A glutamate on an exposed loop is the most distinctive residue of this site. An aspartate follows it directly, so the loop offers a binder a compact patch of negative charge. What does a protein need in order to hold on there?

The target is an HMA domain-containing protein from Mycoplasmatota, belonging to a family of small domains best known for binding metal ions. The binder is a nanobody, a single antibody domain that meets its target mainly through three loops, CDR1, CDR2 and CDR3. The structures and the outcomes below are all computed: treat them as a model's reasonable guesses, not as laboratory results.

The target sequence: MDMEKHMSIKGITCAGCLNRIDQGLKALGVFKFDYDFVNHDALIFYDDEDTSIDEIIKTINDMGYEANSI

The starting nanobody, which is the first parent sequence: QVQLVESGGGLVQPGGSLRLSCAASGSGLSLRLVGWYRQAPGEQRESVASMSRRGITYYADSVKGRFTISRDNAKNTVALQMNSLKPEDTAVYYCHARIRVNGRVDDYWGQGTQVTVSS

Residues are numbered sequentially along each chain. The distinctive glutamate is target Glu49, and its neighbor is Asp50. Around them lie Asp47 and Phe31 on strands, Asp2 near the start of the chain, and a helix carrying Gln23, Lys26, Ala27 and Leu28. In the starting model, CDR1 and CDR3 of the binder face mostly the acidic loop, while CDR2 reaches from the helix to Phe31 and Asp2.

Each mutant below is compared with the parent sequence of that moment, and a mutation is carried forward only when the text says so.

## Mutant 1: Ser52Asn

What happens when binder Ser52, in CDR2, becomes the larger polar residue asparagine?

Prediction: Ser52Asn is expected to be a weaker binder, and the parent sequence stays as it is. In the parent, Ser52 rests against target Gly29. The model does not settle on a reliable placement for Asn52, so no replacement contact can be named. Perhaps the small serine suits this spot better than a bulkier side chain.

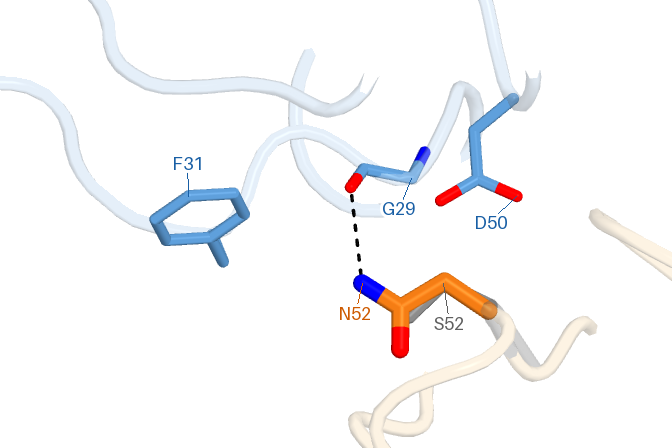
Ser52Asn, with the old side chain in gray, the new one in orange, and target residues Gly29, Phe31 and Asp50 in blue. In every panel, a dashed line is a polar contact in that particular model; a bond that most other predictions lack is treated as absent in the text.

## Mutant 2: Tyr58Lys

Binder Tyr58 sits late in CDR2, facing the target's helix. Can a lysine take its place?

Prediction: this mutant is expected to be a much weaker binder, so Tyr58 stays. The tyrosine lies against target Gln23, Lys26 and Ala27. Lys58 has no dependable position in the model. A likely reason is charge: the mutation brings a second positive group close to the target's own Lys26.

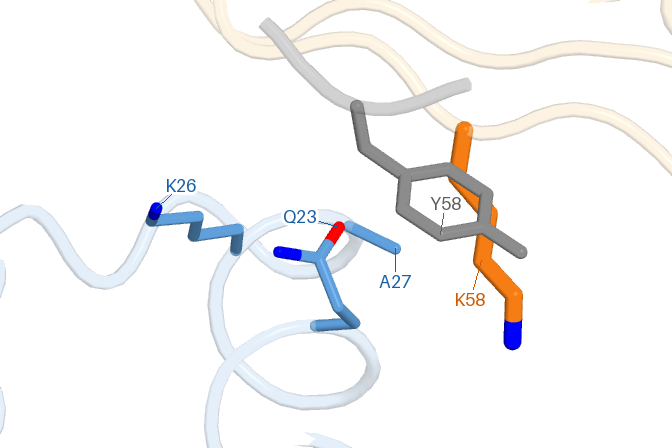
Tyr58Lys, shown with target residues Gln23, Lys26 and Ala27.

## Mutant 3: Tyr58Leu

What if the same position receives leucine, which is greasy and uncharged but has no ring?

Prediction: a weaker binder is expected, and the mutation is not kept. Leu58 touches only Ala27 of the three helix residues that Tyr58 covers. Elsewhere, binder Ser50 loses its side-chain hydrogen bond to the backbone of Ala27, and binder Leu33 loses both its packing and its backbone hydrogen bond with Asp50. Binder Arg32 and Arg53 gain salt bridges with Asp50, yet the forecast still falls. Leucine probably lacks the broad aromatic surface that tyrosine lays along the helix.

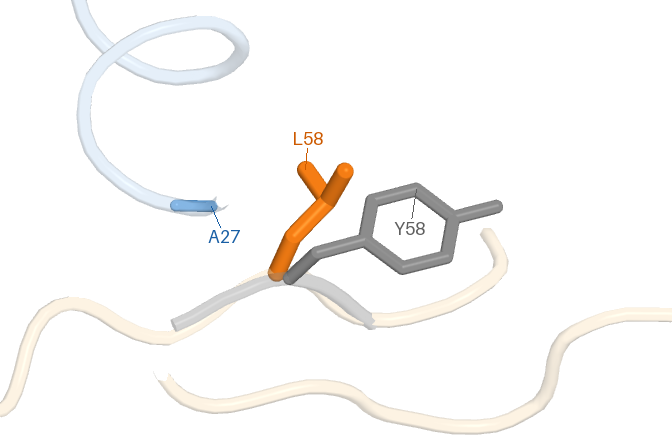
Tyr58Leu near target Ala27, with the old binder laid onto the new pose.

## Mutant 4: Arg32Lys

Binder Arg32, in CDR1, faces the acidic residues. Does it matter which positively charged residue sits here?

Prediction: Arg32Lys is expected to be a stronger binder, and it becomes the new parent sequence. Arg32 forms salt bridges with target Asp47 and Glu49, while Lys32 keeps only the one with Glu49, along with its packing there. Around it, binder Arg53 now rests on Glu49 and Asp50, and Arg54 adds a salt bridge with Asp47. In exchange, Arg54 leaves Phe31, Ser52 leaves Gly29 and Val105 leaves Glu49. The mutation preserves the positive charge, which plausibly matters beside these acids, but such mixed contacts do not explain the gain.

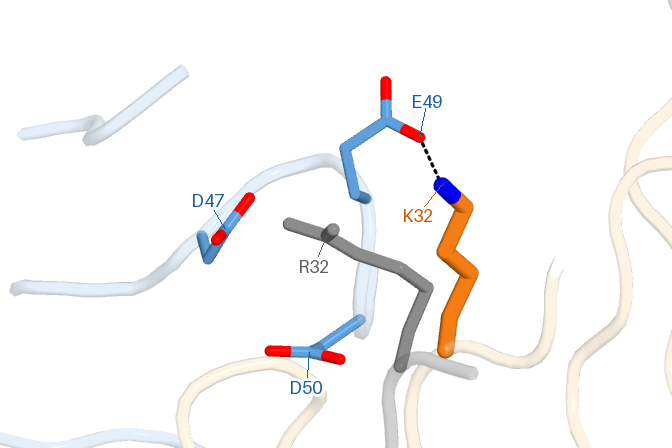
Arg32Lys, shown with target residues Asp47, Glu49 and Asp50.

## Mutant 5: Arg54Lys with Val105Tyr

Two mutations arrive together: Arg54Lys in CDR2 and Val105Tyr in CDR3. How does the pair fare?

Prediction: the double mutant is expected to be a stronger binder, and both mutations are carried forward. Arg54 bridges target Asp2 and Asp47; Lys54 keeps only Asp2. Val105 has no lasting contact with the target, whereas Tyr105 packs against Glu49 and hydrogen-bonds to it. Binder Arg53 gains a salt bridge with Glu49 and Arg98 a side-chain hydrogen bond to that residue's backbone, while Arg100 loses its salt bridge there. Tyrosine can pack and hydrogen-bond at once, which may help, but the two mutations are never separated, so neither earns the credit.

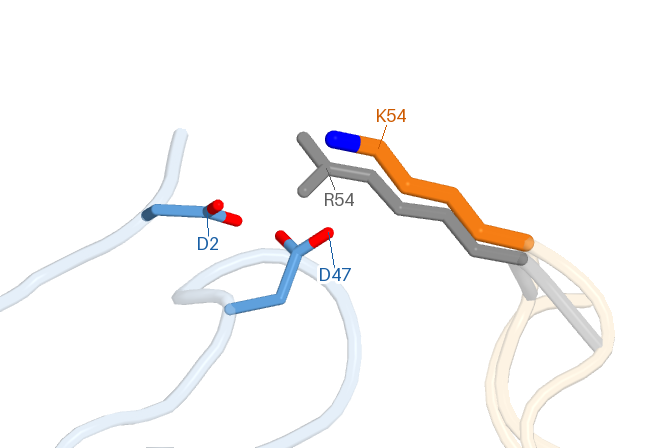
Arg54Lys, shown with target residues Asp2 and Asp47.

## Mutant 6: Arg53Tyr

Would an aromatic residue serve as well as arginine at binder position 53, in CDR2?

Prediction: Arg53Tyr is expected to be a weaker binder, and the parent sequence keeps its arginine. Arg53 packs against target Asp47, Glu49 and Asp50, forms salt bridges with the first two, and hydrogen-bonds to Asp50 through its backbone. Tyr53 keeps that backbone bond and its packing on Glu49, but the salt bridges are gone. Lys54 picks up one with Asp47, which does not rescue the forecast. The probable cause is that tyrosine has no positive charge to offer this acidic patch.

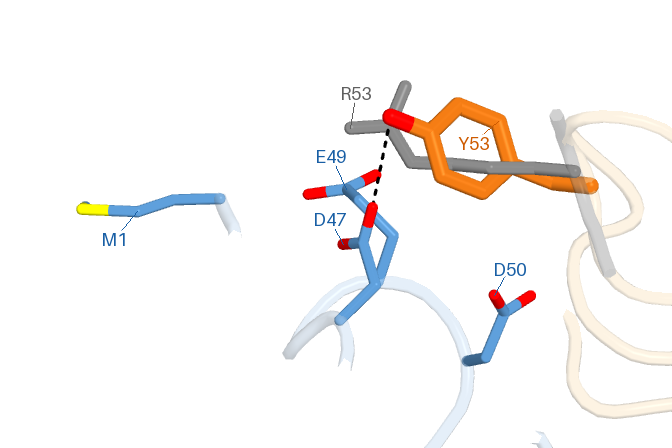
Arg53Tyr, shown with target residues Met1, Asp47, Glu49 and Asp50.

## Mutant 7: Ser50Gln

Binder Ser50 lies at the start of CDR2, close to the helix. What does a longer polar side chain do there?

Prediction: the mutant is expected to bind more weakly, and it is set aside. The side chain of Ser50 hydrogen-bonds to the backbone of target Ala27. Gln50 packs against Ala27 but does not make that bond. Glutamine is polar too, so its extra length may be what prevents it from standing in for serine.

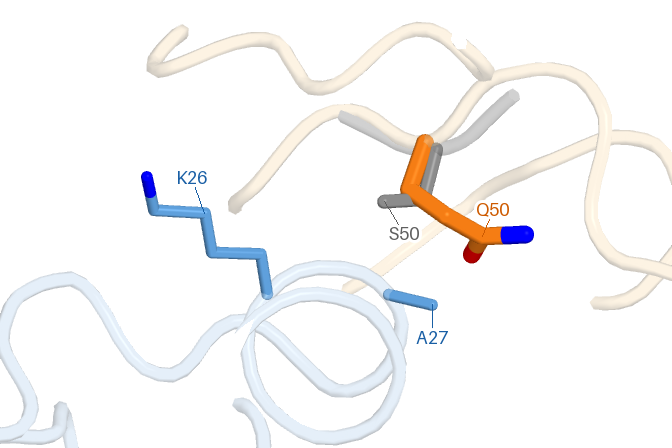
Ser50Gln, shown with target residues Lys26 and Ala27.

## Mutant 8: Tyr58Gln

Position 58 again: can glutamine, polar but uncharged, replace the tyrosine?

Prediction: a much weaker binder is expected, so Tyr58 remains. Gln58 stays against target Lys26 but gives up Gln23 and Ala27. Binder Ser50 also loses its hydrogen bond to the backbone of Ala27. The missing aromatic ring is the likeliest reason, since glutamine has less surface to spread over the helix.

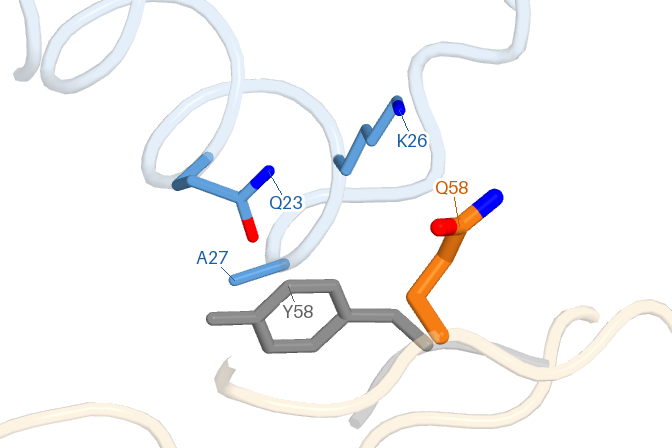
Tyr58Gln, shown with target residues Gln23, Lys26 and Ala27.

## Mutant 9: Lys32Arg with Leu33Val

This CDR1 pair returns position 32 to arginine and trims the neighboring leucine to valine. What follows?

Prediction: the double mutant is expected to be a much weaker binder, and neither mutation is kept. In the parent, Lys32 packs against and forms a salt bridge with target Glu49, while Leu33 packs on Leu28 and Asp50 and hydrogen-bonds to Asp50 through its backbone. The model places neither new side chain with confidence. Valine's smaller size might leave Leu28 less well covered, but nothing here separates the two mutations.

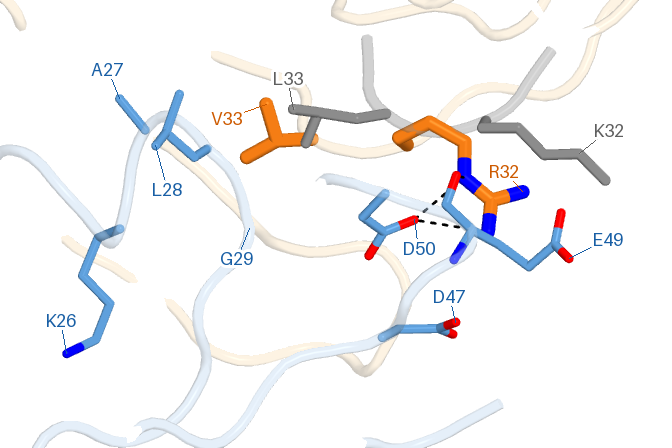
Lys32Arg and Leu33Val, shown with target residues Lys26, Ala27, Leu28, Gly29, Asp47, Glu49 and Asp50.

## Mutant 10: Ser52Asn in the newer parent

The parent sequence has changed since Ser52Asn first appeared. Does the mutation behave differently now?

Prediction: it is expected to be a much weaker binder, and serine stays. Ser52 now makes only marginal contact with target Asp50. Asn52 grazes Gly29, Phe31 and Asp50, and binder Ile56 gains packing against Phe31. On paper these are small gains, so the contacts do not explain the size of the drop.

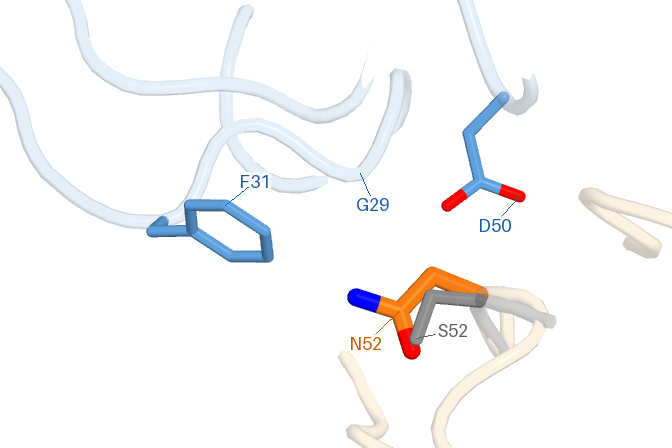
Ser52Asn in the newer parent, shown with target residues Gly29, Phe31 and Asp50.

## Mutant 11: Ser52Gly

If asparagine enlarges position 52, what does glycine do by removing the side chain?

Prediction: Ser52Gly is expected to be a much weaker binder, and it is dropped. Gly52 keeps the same slight contact with target Asp50, but the whole pose shifts, and binder Arg53 loses its packing against Asp47 and Asp50. Glycine makes a backbone more flexible, so the loop may no longer hold its neighbors as firmly in place.

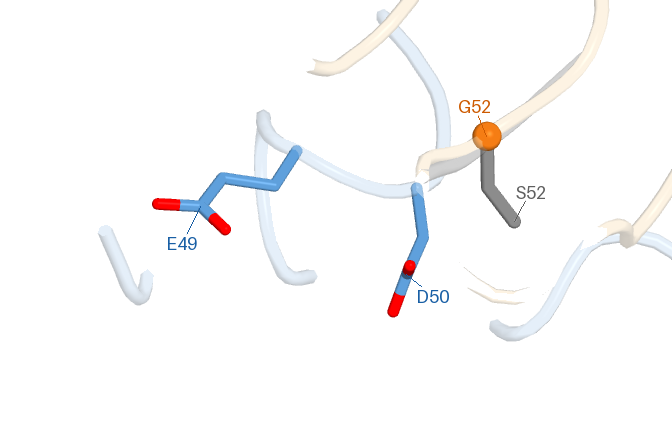
Ser52Gly near target residues Glu49 and Asp50, with the old binder laid onto the new pose.

## Mutant 12: Arg98Asp

Binder Arg98, in CDR3, meets the acidic loop. What if its charge is reversed?

Prediction: the reversal is expected to give a much weaker binder, and Arg98 is retained. Its side chain hydrogen-bonds to the backbone of target Glu49 and packs against Asp50. Asp98 has no trustworthy placement in the model. Repulsion is the natural inference, because the mutation sets a negative charge facing negative charges.

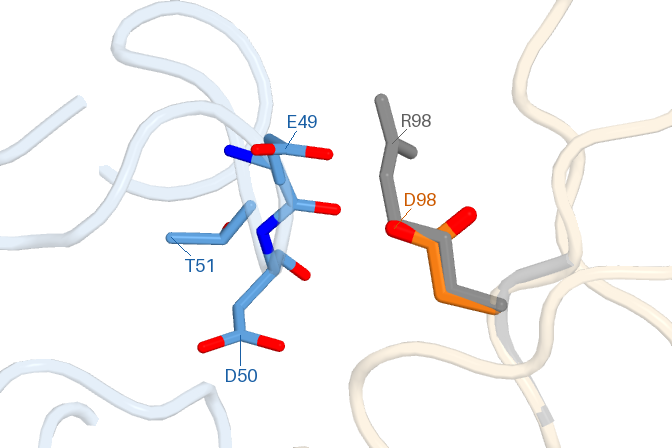
Arg98Asp near target residues Glu49, Asp50 and Thr51, with the variant laid onto the earlier design's pose.

## Mutant 13: Ser52Tyr with Arg98Asn

Here a large aromatic residue enters CDR2 while CDR3 exchanges arginine for a neutral polar residue. Is the combination tolerated?

Prediction: this pair is expected to be a much weaker binder, and the parent sequence is unchanged. It replaces the slight touch of Ser52 on target Asp50 and the contacts of Arg98 with Glu49 and Asp50. Neither Tyr52 nor Asn98 is placed reliably. Losing the positive charge at 98 may contribute, but this mutant alone cannot divide the blame.

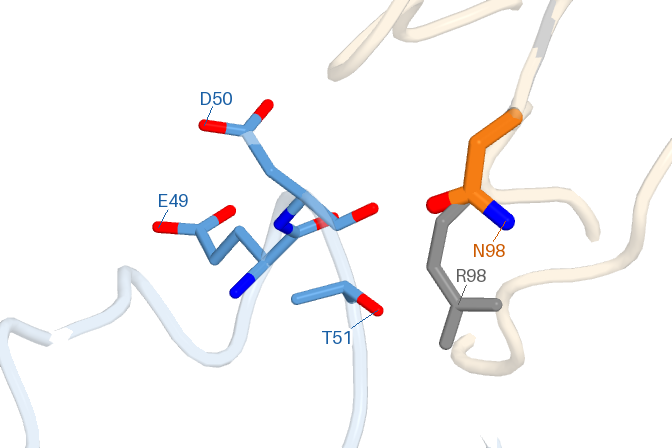
Arg98Asn from the double mutant, near target residues Glu49, Asp50 and Thr51, with the variant laid onto the earlier design's pose.

## Mutant 14: Arg98Asn

What does Arg98Asn do on its own, with Ser52 left in place?

Prediction: by itself it is still expected to be a much weaker binder, and it is not adopted. The parent's hydrogen bond to the backbone of target Glu49 and its packing on Asp50 have no dependable substitute, as Asn98 is not confidently positioned. Asparagine is shorter and uncharged, a poor match for arginine beside acids. This mutation alone is therefore enough for a large predicted loss, though the effect of Ser52Tyr remains unknown.

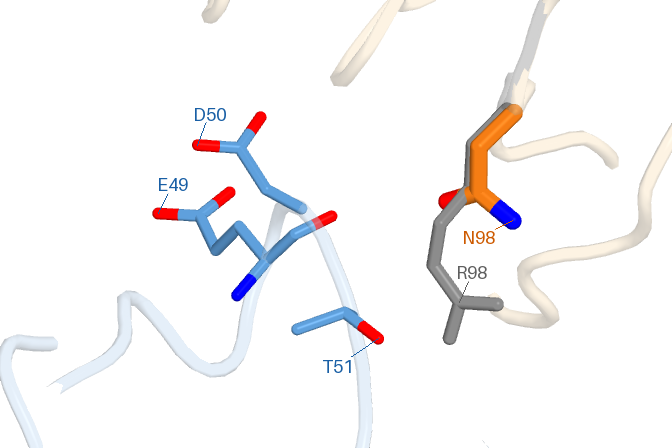
Arg98Asn alone, near target residues Glu49, Asp50 and Thr51, with the variant laid onto the earlier design's pose.

## Mutant 15: Ser50Ala

Alanine is close to serine in size but lacks the hydroxyl group. How much does that group matter at position 50?

Prediction: Ser50Ala is expected to be a weaker binder, so serine is kept. Ala50 packs against target Ala27 but cannot make the side-chain hydrogen bond to its backbone. Binder Ile56 gains packing on Phe31, without restoring the forecast. The lost hydrogen bond is the simplest explanation, and it also fits the result for Ser50Gln.

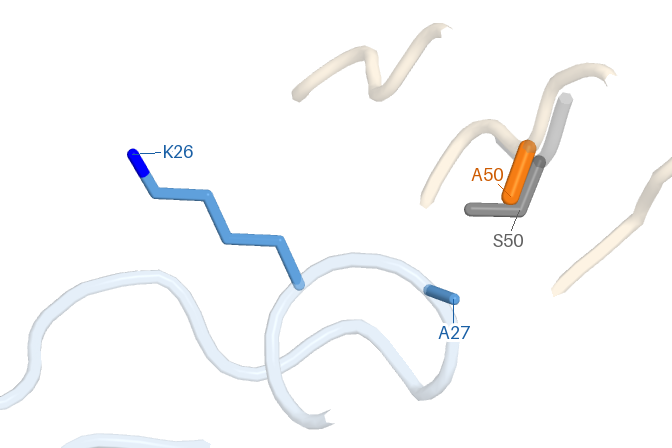
Ser50Ala, shown with target residues Lys26 and Ala27.

## Mutant 16: Ser52Pro

Proline stiffens a backbone. Does that help at position 52?

Prediction: no, a much weaker binder is expected, and Ser52 stays. The serine itself has only a marginal contact with target Asp50, so little direct contact is at stake. The model finds no convincing placement for Pro52. Its rigid ring may force the loop away from the shape its neighbors need.

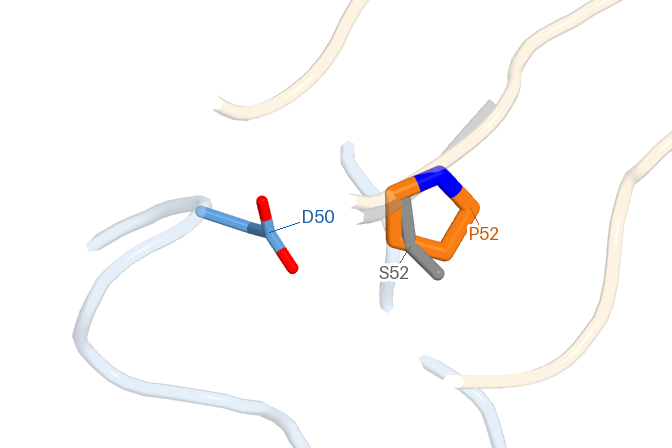
Ser52Pro, shown with target residue Asp50.

## Mutant 17: Ile56Arg

Binder Ile56, in CDR2, lies near an aromatic residue of the target. What does a long, charged side chain do there?

Prediction: Ile56Arg is expected to be a stronger binder and becomes the new parent sequence. Ile56 only just reaches target Phe31, whereas Arg56 packs firmly against it. The longer side chain probably covers more of the phenylalanine ring.

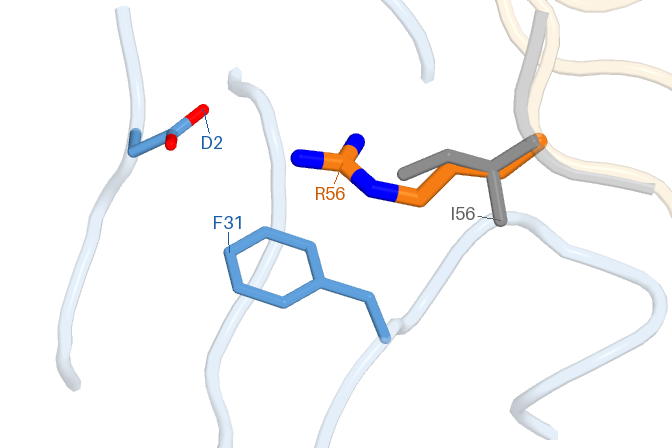
Ile56Arg, shown with target residues Asp2 and Phe31.

## Mutant 18: Leu33Ile with Arg56Thr

One mutation reshapes a greasy side chain in CDR1; the other puts a short polar residue at position 56. What is the joint effect?

Prediction: the pair is expected to be a weaker binder, and neither mutation is carried forward. Ile33 keeps every contact of Leu33: packing on target Leu28 and Asp50, and the backbone hydrogen bond to Asp50. Thr56 has no lasting contact, so the packing on Phe31 disappears. Threonine is probably too short to reach, although the two mutations are not tested apart.

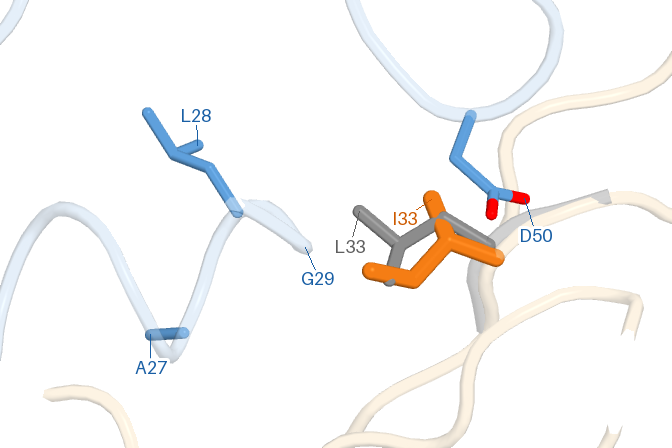
Leu33Ile, shown with target residues Ala27, Leu28, Gly29 and Asp50.

## The best design

Which sequence comes out on top? It is the parent left by Ile56Arg, which combines Arg32Lys, Arg54Lys, Val105Tyr and Ile56Arg and is expected to be a much stronger binder than the starting nanobody.

The final sequence: QVQLVESGGGLVQPGGSLRLSCAASGSGLSLKLVGWYRQAPGEQRESVASMSRKGRTYYADSVKGRFTISRDNAKNTVALQMNSLKPEDTAVYYCHARIRVNGRYDDYWGQGTQVTVSS

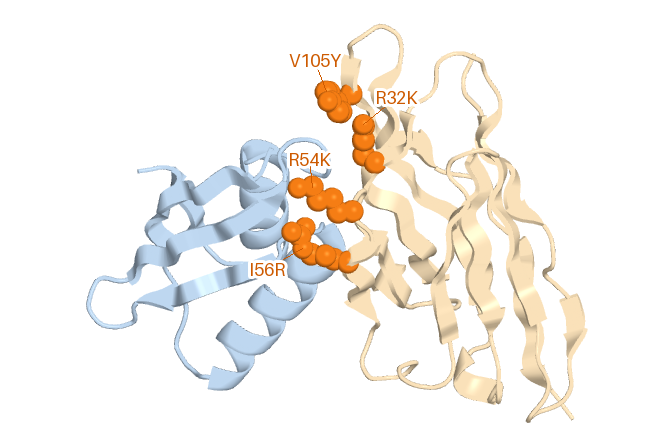
The whole final complex, with the target in pale blue, the binder in pale orange, and the side chains that differ from the start as orange spheres.

## What does this target want from a binder?

The predictions favor positive charge around the acidic patch of Asp47, Glu49 and Asp50. Arginine is preferred at binder positions 53 and 98; tyrosine weakens the first, and asparagine or aspartate greatly weakens the second. At position 32, lysine is favored over arginine in the one direct comparison. Lys54, which pairs with Asp2, and Tyr105, which packs and hydrogen-bonds with Glu49, come as a successful pair, so their separate worth is unknown.

Against the helix, the predictions favor an aromatic residue at position 58, where lysine, leucine and glutamine all do worse than tyrosine. They also favor a small side chain able to hydrogen-bond at position 50, since both glutamine and alanine lose the bond to Ala27. Leucine at 33 looks suitable, but its alternatives are only tried alongside other mutations.

Position 52 is best left as serine: asparagine, glycine and proline each weaken the forecast, even though serine itself touches little. At position 56, a long side chain that covers Phe31 is favored, with arginine ahead of isoleucine.

What should be avoided is negative or neutral replacement of the arginines facing the acids, extra positive charge beside Lys26, and disturbance of the CDR2 loop at position 52. One question stays open: binder Asp107 sits close to target Glu55, two like charges that no mutant here examines.